# Shaping a minibinder against LptA

The target is the lipopolysaccharide export system protein LptA from Halomonas.

Target sequence: MKAIIYTALFSTTLFALTMPLSALAQTSQQAPVEVEADRLDLDQRAGTAVYTGDVDIRQGEMQLRGERVEIERNEAGELSKATSTGERAYLRHQVEGQDGPTEGWARRIIYHVAERRVELIDQAELIQLEDTFTGGRLEYFIDREVIQARSDVDGSEPQRIRMTLQPEQ

Starting minibinder: QRRLHLDAKTPVEVETEDGSIVTEDGRIKIRVRPDDDDDDDDDDDERAFLRLYLRALQLAQQQ

This is the structural model for those sequences.
Amino acid sequence: MKAIIYTALFSTTLFALTMPLSALAQTSQQAPVEVEADRLDLDQRAGTAVYTGDVDIRQGEMQLRGERVEIERNEAGELSKATSTGERAYLRHQVEGQDGPTEGWARRIIYHVAERRVELIDQAELIQLEDTFTGGRLEYFIDREVIQARSDVDGSEPQRIRMTLQPEQ
Amino acid sequence: QRRLHLDAKTPVEVETEDGSIVTEDGRIKIRVRPDDDDDDDDDDDERAFLRLYLRALQLAQQQ
Repeated sequence: MKAIIYTALFSTTLFALTMPLSALAQTSQQAPVEVEADRLDLDQRAGTAVYTGDVDIRQGEMQLRGERVEIERNEAGELSKATSTGERAYLRHQVEGQDGPTEGWARRIIYHVAERRVELIDQAELIQLEDTFTGGRLEYFIDREVIQARSDVDGSEPQRIRMTLQPEQ
Repeated sequence: QRRLHLDAKTPVEVETEDGSIVTEDGRIKIRVRPDDDDDDDDDDDERAFLRLYLRALQLAQQQ
């Protein structure tokens, strides 16, 4: 039996997770992608892949951990969103030219692939260089920009708000 | 239209030139090889991953 029909869904799901992270660390593109989990659920029709149970995804210096990681594709078959959840989920990446890694924690971490935007939701903490940001909801762009969403409605500690944009030379 | 449900309790061992899917130590372990020193035909990491997926699906369906 040949299952050529499902080729793009499965490969795009795993490949797209690692390829967007190449913008985080070009050296990591040459490292193998390693995934560990207790369960894997793929649904070709829905365009989803779900890893469950102490999920650990690594490529070079990039690491994503959570109790559950869900990968979604758009109608074109391209990766559109990756959602990690846990108590807390964790993301680490290194951008070339940055002095140290960017690390994030939250009960939910969402990567919006087309926008190159990361959201950290619920008990969010982001450490970049020596700066620490906390709140109920934070967001930043993975290509060295930090944009902070305020958690004005409920429950987050007051914190310094800092925005760092790509410098123009 | 296929679904794959793979649990670490299900014995799986799929290995190809493009990577592997195994169950080991109570975990599902996936390794996808980098595509950095092969011919022009190796733009198809998706194809390699598909072969791993299809074999894992076949093994799970035999359970």

All structures and effects on binding described here are computed predictions, not laboratory measurements.

## The paired strands and the neighbouring helix

Step 1 is Y53F, in the binder's helix, where the tyrosine rests against target L42. The variant's predicted binding is on par with that of the starting design, which remains the incumbent. The pose shifts, and the phenylalanine finds no lasting partner, so removing the hydroxyl seems to offer little by itself.

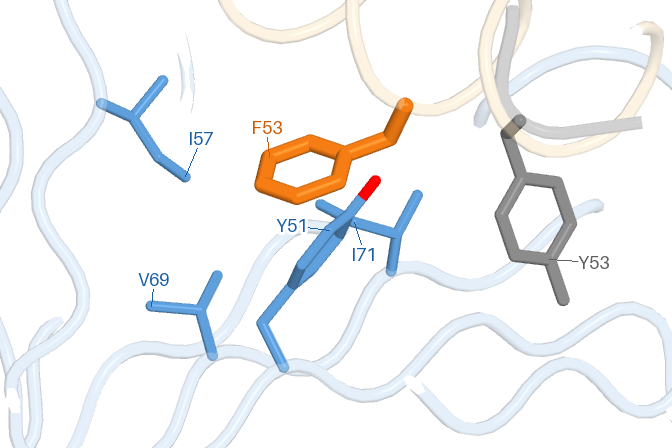
Y53F near target Y51, I57, V69 and I71, with the old binder overlaid on the new pose, the old side chain gray, the new one orange and target residues blue. The close-ups each come from a single predicted structure, whose polar contacts are dashed; the text counts only contacts that most of the models share.

Step 2, R2K, changes a loop residue whose backbone hydrogen-bonds to that of target Q44. Carrying lysine, the binder is expected to attach about as firmly, and the incumbent stays. The bond survives a shift in pose, as one might expect of a main-chain contact.

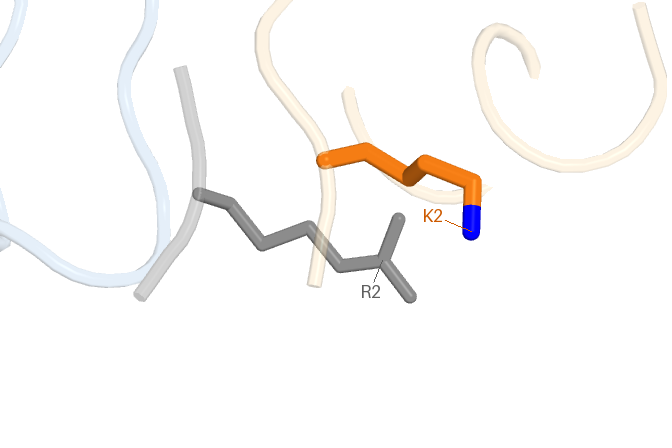
R2K, with the old binder overlaid and no target residue close enough to draw.

Step 3 is L6I+A8G+D42L+L59V. Binder L6, in the first strand, and A8, just beyond it, pair with the backbones of target L40 and D38, and A8 also leans on D38. Binder D42 and L59 have no steady partners. The predicted verdict is neutral, and nothing is kept. Both backbone bonds persist in a shifted pose, with isoleucine adding packing against L40 and glycine giving it up at D38, perhaps an even trade.

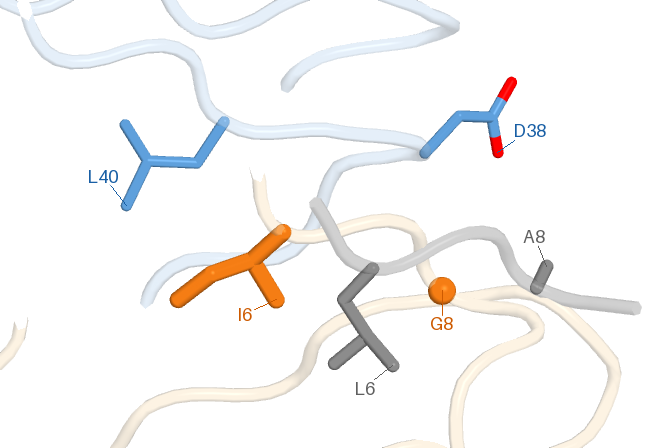
L6I and A8G beside target D38 and L40.

Step 4 is H5E+A8V+K29I+V32R. Binder H5 hydrogen-bonds to target D41, A8 and K29 touch target D38 and E36, and V32 pairs with target V33 while touching L14. With these replacements, predicted affinity falls sharply, and they are dropped. No reliable pose emerges. Putting glutamate beside D41 and removing lysine beside E36 could both suit this acidic surface poorly, but no replacement can be blamed individually.

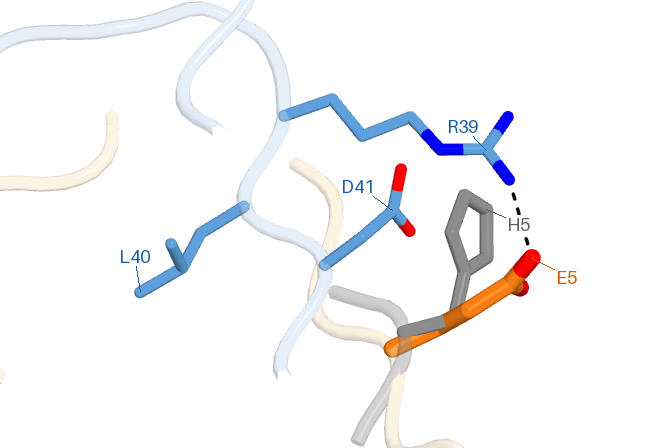
H5E with target R39, L40 and D41.

Step 5, P34Q, alters a loop proline lying against target Q30, A31 and P32. The outcome is no real change in modelled binding, so proline stays. The pose shifts and glutamine retains only Q30, suggesting that the other loop contacts contribute little.

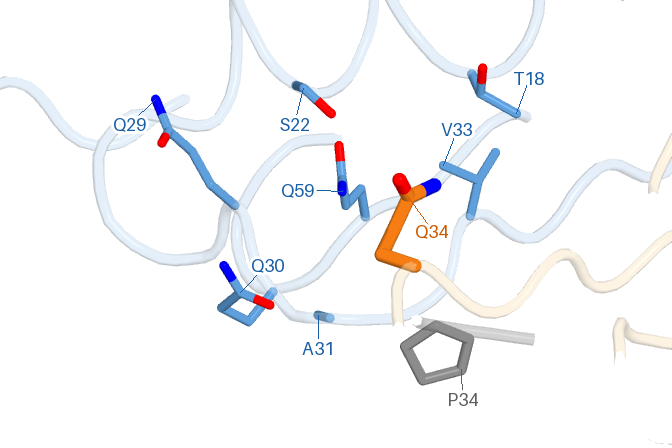
P34Q among target T18, S22, Q29, Q30, A31, V33 and Q59.

Step 6 is L6I+A8G+A48M+Y53F. Binder L6 and A8 pair with target L40 and D38, Y53 touches target L42, and helical A48 has no steady contact. Think of this set as a predicted upgrade; it becomes the incumbent. In a shifted pose, binder I6 and I28 pack against target L40, and F53 meets target L42 and A49. Only A48M has not appeared before, yet the methionine has no stable partner here. The replacements may cooperate to seat the helix, and none earns the credit alone.

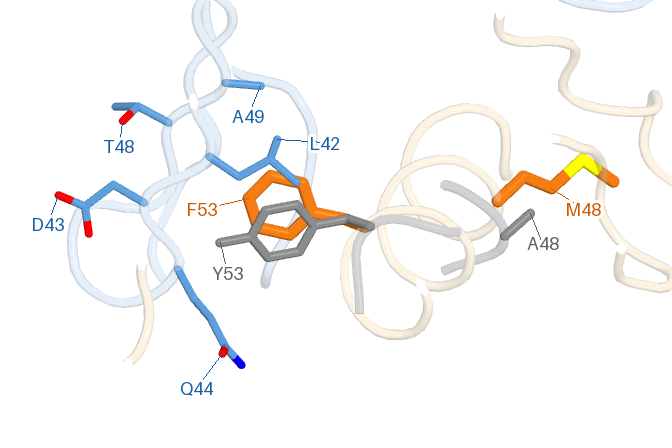
Y53F and A48M, old binder overlaid, with target L42, D43, Q44, T48 and A49.

## Along the helix face

Step 7, L57E, replaces a leucine late in the helix that touches target Q44. This variant's computed binding matches the incumbent's, and it is not adopted. As the pose shifts, glutamate touches target L42 and forms a salt bridge with R73. The ion pair may only repay the cost of taking its charges partly out of water.

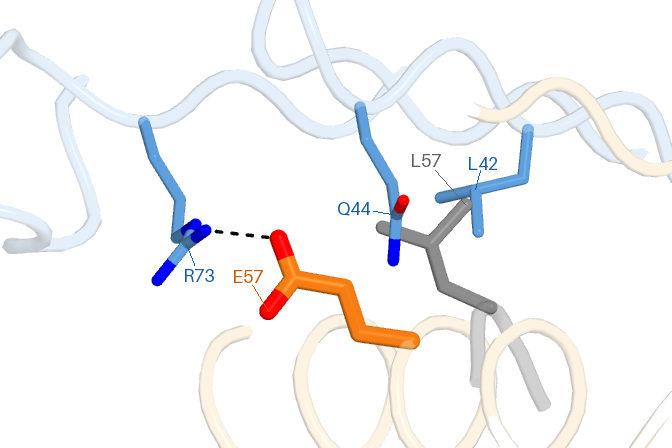
L57E, old binder overlaid, with target L42, Q44 and R73.

Step 8 is D45S, near the start of the helix, where the aspartate just grazes target Q59. With serine, the binder is predicted to hold about equally well, so the incumbent stands. The pose shifts and serine makes no steady contact; apparently little is lost or gained.

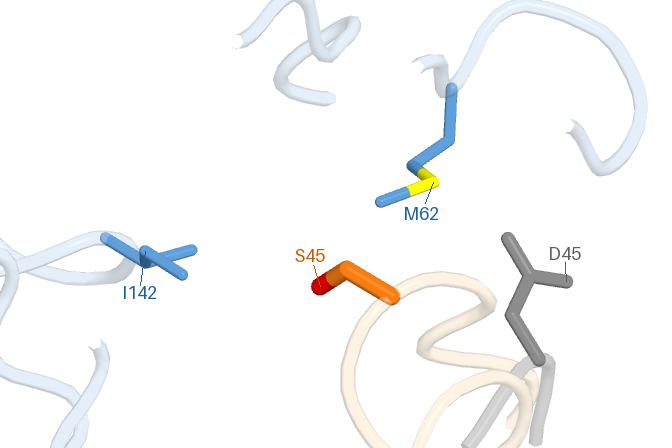
D45S, old binder overlaid, with target M62 and I142.

Step 9, D45L, replaces the same aspartate at the fringe of target Q59. The computed verdict is a gain, and L45 is carried forward. Leucine settles against target M62, H93 and Y111. In the shifted pose, binder D43 hydrogen-bonds to target Y111 and touches I142, while binder D44 bonds to target Q29. Since serine also removed the charge, without benefit, the likely cause is added nonpolar packing.

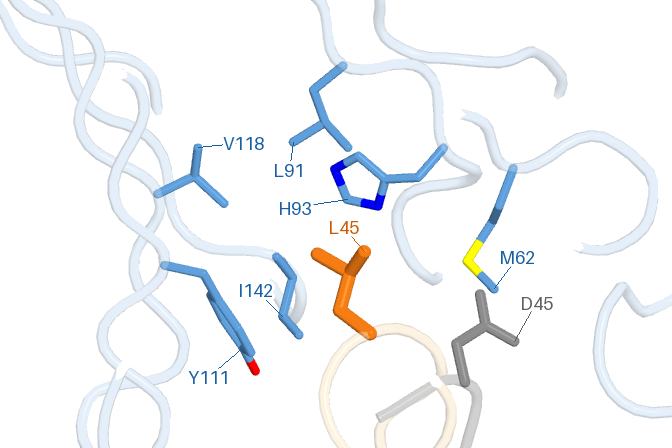
D45L, old binder overlaid, with target M62, L91, H93, Y111, V118 and I142.

Step 10 is L4F+R27M+D44F+F53S. Binder L4 pairs with target L42. R27 forms salt bridges with target E36 and D38 and bonds to the backbone of G53 and D54. Binder D44 touches target Q29 and M62, and F53 now nestles among target L42, G47, T48, A49, I71 and R73. When these go in, predicted affinity drops steeply, and the set is rejected. F4 keeps the backbone bond and F44 finds packing, but M27 retains only E36, and S53 scarcely reaches the target. Losing the arginine's network and the aromatic ring at 53 probably hurts, though their shares cannot be separated.

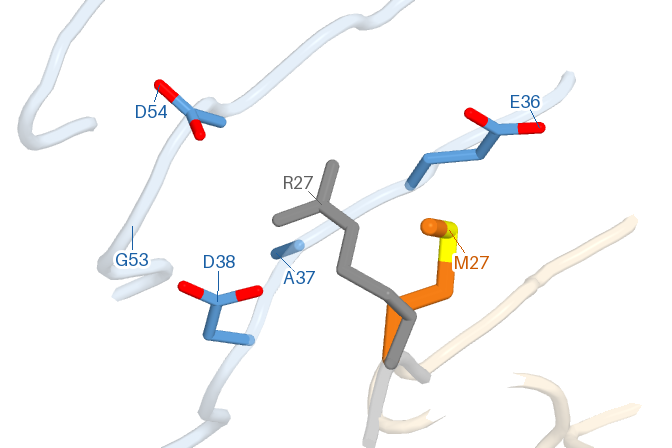
R27M with target E36, A37, D38, G53 and D54.

Step 11, L52N, changes a mid-helix leucine that contacts target V33, V35, I57 and I71 and whose backbone bonds to Y51. The result is a predicted loss of binding, so leucine stays. Asparagine holds no steady contact, and binder D43 and D44 lose their hydrogen bonds to the target. A polar amide seems a poor match for this hydrophobic patch.

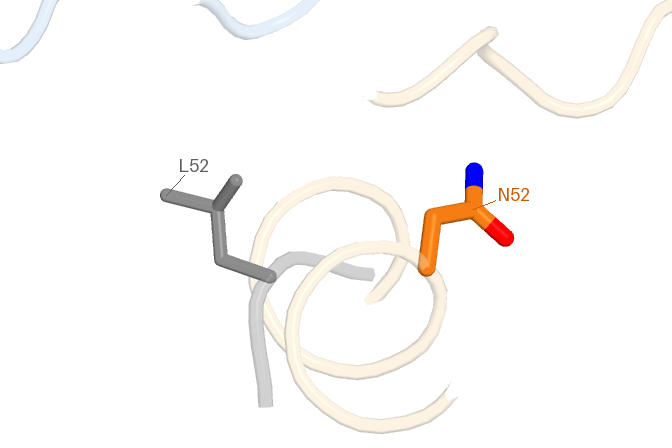
L52N, with the old binder overlaid and no target residue near enough to show.

## The fourth strand and the flanking contacts

Step 12 is I30E, in the binder's fourth strand. The isoleucine pairs with the backbone of target V35 and rests against Y51. This amounts to a large upgrade in predicted binding, and E30 joins the incumbent. Glutamate keeps the pairing and hydrogen-bonds to Y51, which gives up its bond to the backbone of binder L52. Binder A56 also moves from target L40 to L42. The tyrosine hydroxyl plausibly finds a better acceptor in the carboxylate.

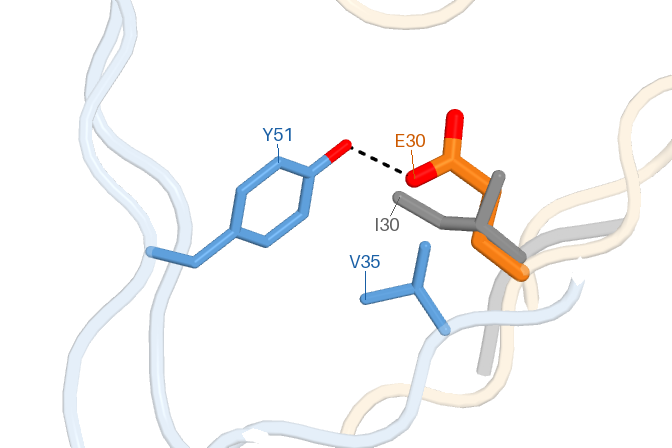
I30E with target V35 and Y51.

Step 13 returns to L57E, with the leucine now touching target L42 and Q44. Predicted binding is level with the incumbent's, and leucine remains. Glutamate preserves both contacts and adds a hydrogen bond to Q44 and a salt bridge to target R73. In two backgrounds, then, extra polar contacts here bring no apparent benefit.

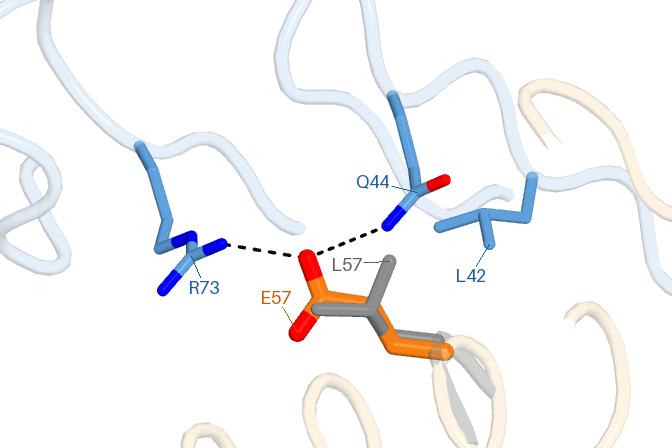
L57E beside target L42, Q44 and R73.

Step 14, E30A, replaces the glutamate that bonds to target Y51. Carrying alanine, the binder is expected to attach far less firmly, so E30 is retained. Backbone pairing with target V35 survives, but the bond to Y51 is gone, and contacts gained elsewhere do not compensate. This supports the idea that the carboxylate itself matters, beyond any relief from removing isoleucine's bulk.

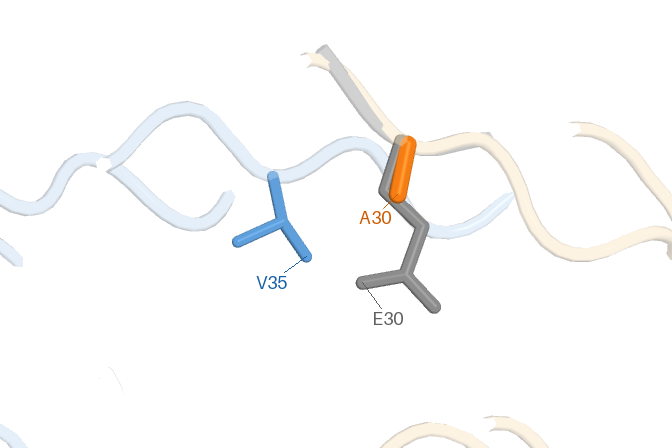
E30A, old binder overlaid, with target V35.

Step 15 is H5R+I28V+R33Y+L57E. Binder H5 touches target R39 and bonds to D41, while I28 pairs with target A37 and lies against D38, R39 and L40. Binder R33 has no steady partner, and L57 meets target L42 and Q44. The prediction comes out neutral, leaving the incumbent in place. R5 and E57 form salt bridges with target D41 and R73, and Y33 brushes target P32, but the smaller V28 packs only against R39. Gains and losses may cancel, or all may be small.

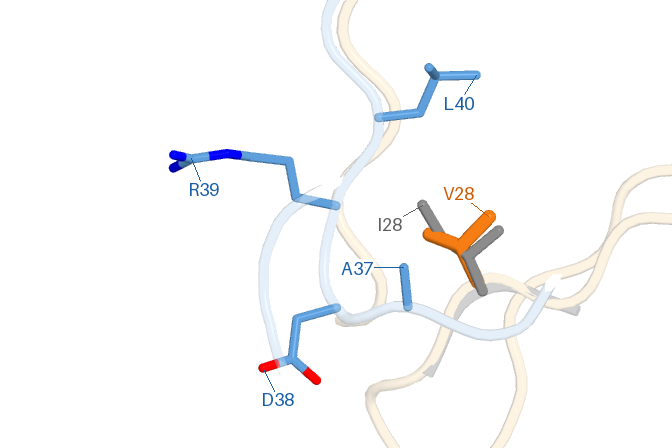
I28V with target A37, D38, R39 and L40.

Step 16 is R2E+I21E+D38K+A60L. Binder R2 pairs with target Q44, while I21, D38 and A60 lightly touch target L40, Q29 and L42, respectively. With this set installed, modelled affinity falls a long way, and it is discarded. E2 keeps its backbone bond and L60 packs against target L42 and Q44, but E21 and K38 lack steady contacts. Binder G8 loses its bond to target D38, and P34 its contact with target P32. Glutamate in the third strand might disturb the binder's sheet, but the contacts do not single out a cause.

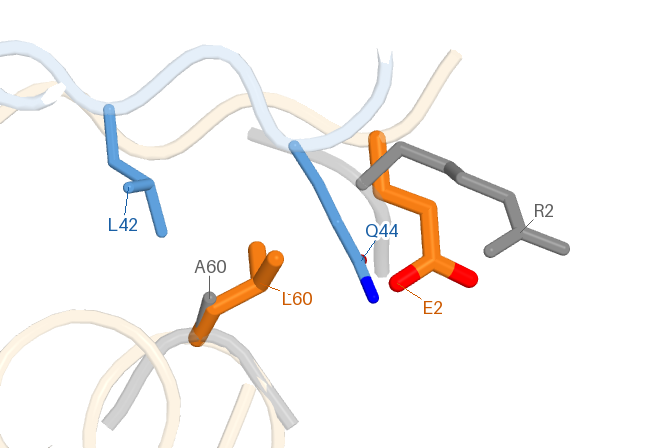
R2E and A60L with target L42 and Q44.

Step 17, E30F, puts an aromatic ring in place of the glutamate bonded to target Y51. The outcome is a large loss of predicted binding, and glutamate stays. Phenylalanine keeps the backbone pairing and packs against target V35 and Y51, and the tyrosine returns to bonding with the backbone of binder L52. Isoleucine, alanine and phenylalanine all fall far short of glutamate, which suggests that nonpolar contact cannot substitute for its hydrogen bond.

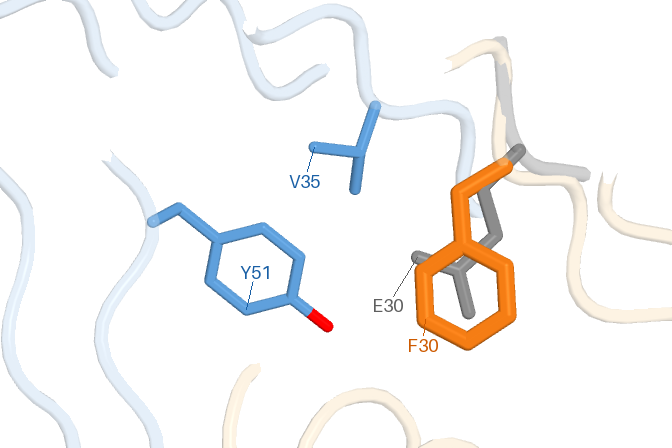
E30F with target V35 and Y51.

## The surface around target Y111

Step 18, F49I, changes a helix residue lying against target L64, I71, A82 and Y111. Count this as a predicted downgrade; F49 is kept. Isoleucine loses L64 and picks up target L79, while binder D43 and L45 lose packing against target Y111 and H93, respectively. The smaller, β-branched side chain probably fills the site less well, and it is also less suited to reaching across a broad surface.

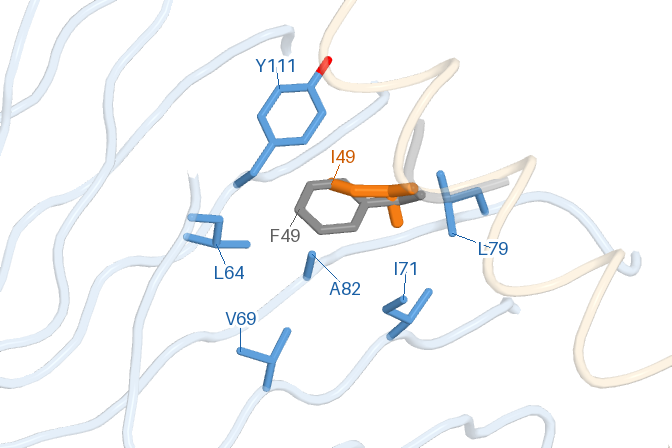
F49I among target L64, V69, I71, L79, A82 and Y111.

Step 19 is D43S, in the loop just before the helix, where the aspartate hydrogen-bonds to target Y111 and packs against it and I142. The variant's predicted binding is comparable to the incumbent's, so aspartate remains. Serine keeps the hydrogen bond and the I142 contact, suggesting that a small polar group suffices without a charge.

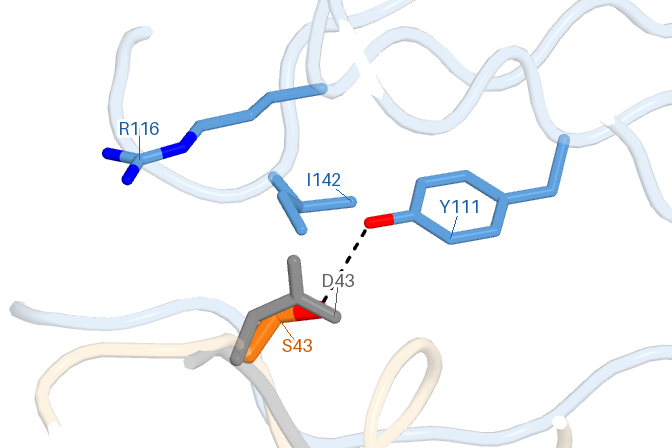
D43S with target Y111, R116 and I142.

## The interface as a whole

The best design is the incumbent established in step 12. It carries L6I+A8G+I30E+D45L+A48M+Y53F and is predicted to bind far better than the start, with a confidently modelled interface.

Final sequence: QRRLHIDGKTPVEVETEDGSIVTEDGRIKERVRPDDDDDDDDDDLERMFLRLFLRALQLAQQQ

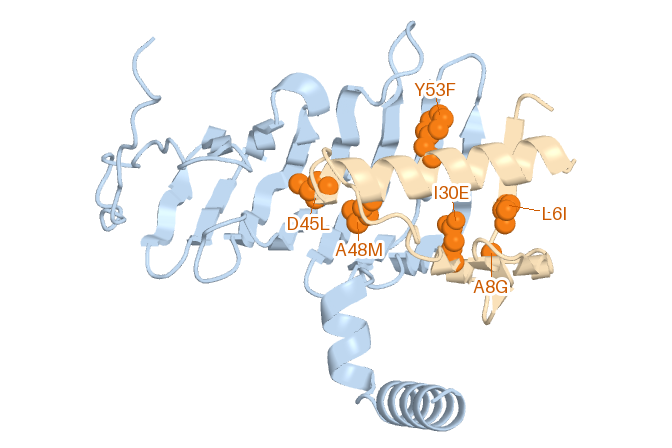
The final complex, with the target pale blue, the binder pale orange and side chains that differ from the start as orange spheres.

The predictions favor a binder that pairs two strands with the target's backbone: binder residues 2 to 8 run along target Q44 to D38, and residues 28 to 32 along target A37 to V33. On this framework, the clearest side-chain preference is for glutamate at binder position 30, accepting a hydrogen bond from target Y51. Binder R3, R27 and R31 complement target D43, D38 and E34, although none was tested alone.

The helix is favored when it presents a hydrophobic face, with leucine at 45 against target M62, H93 and Y111, phenylalanine at 49 reaching target L64, and leucine at 52 against target V33, V35, I57 and I71. Binder M48 and F53 complete that face, with support only from combined replacements. Positions 2, 34, 43 and 57 tolerate the alternatives tried, and an added salt bridge from 57 brings no predicted gain. The changes to avoid are a nonpolar residue at 30, a small polar one at 45 or 52, isoleucine at 49 and, less certainly, the loss of R27 or the ring at 53.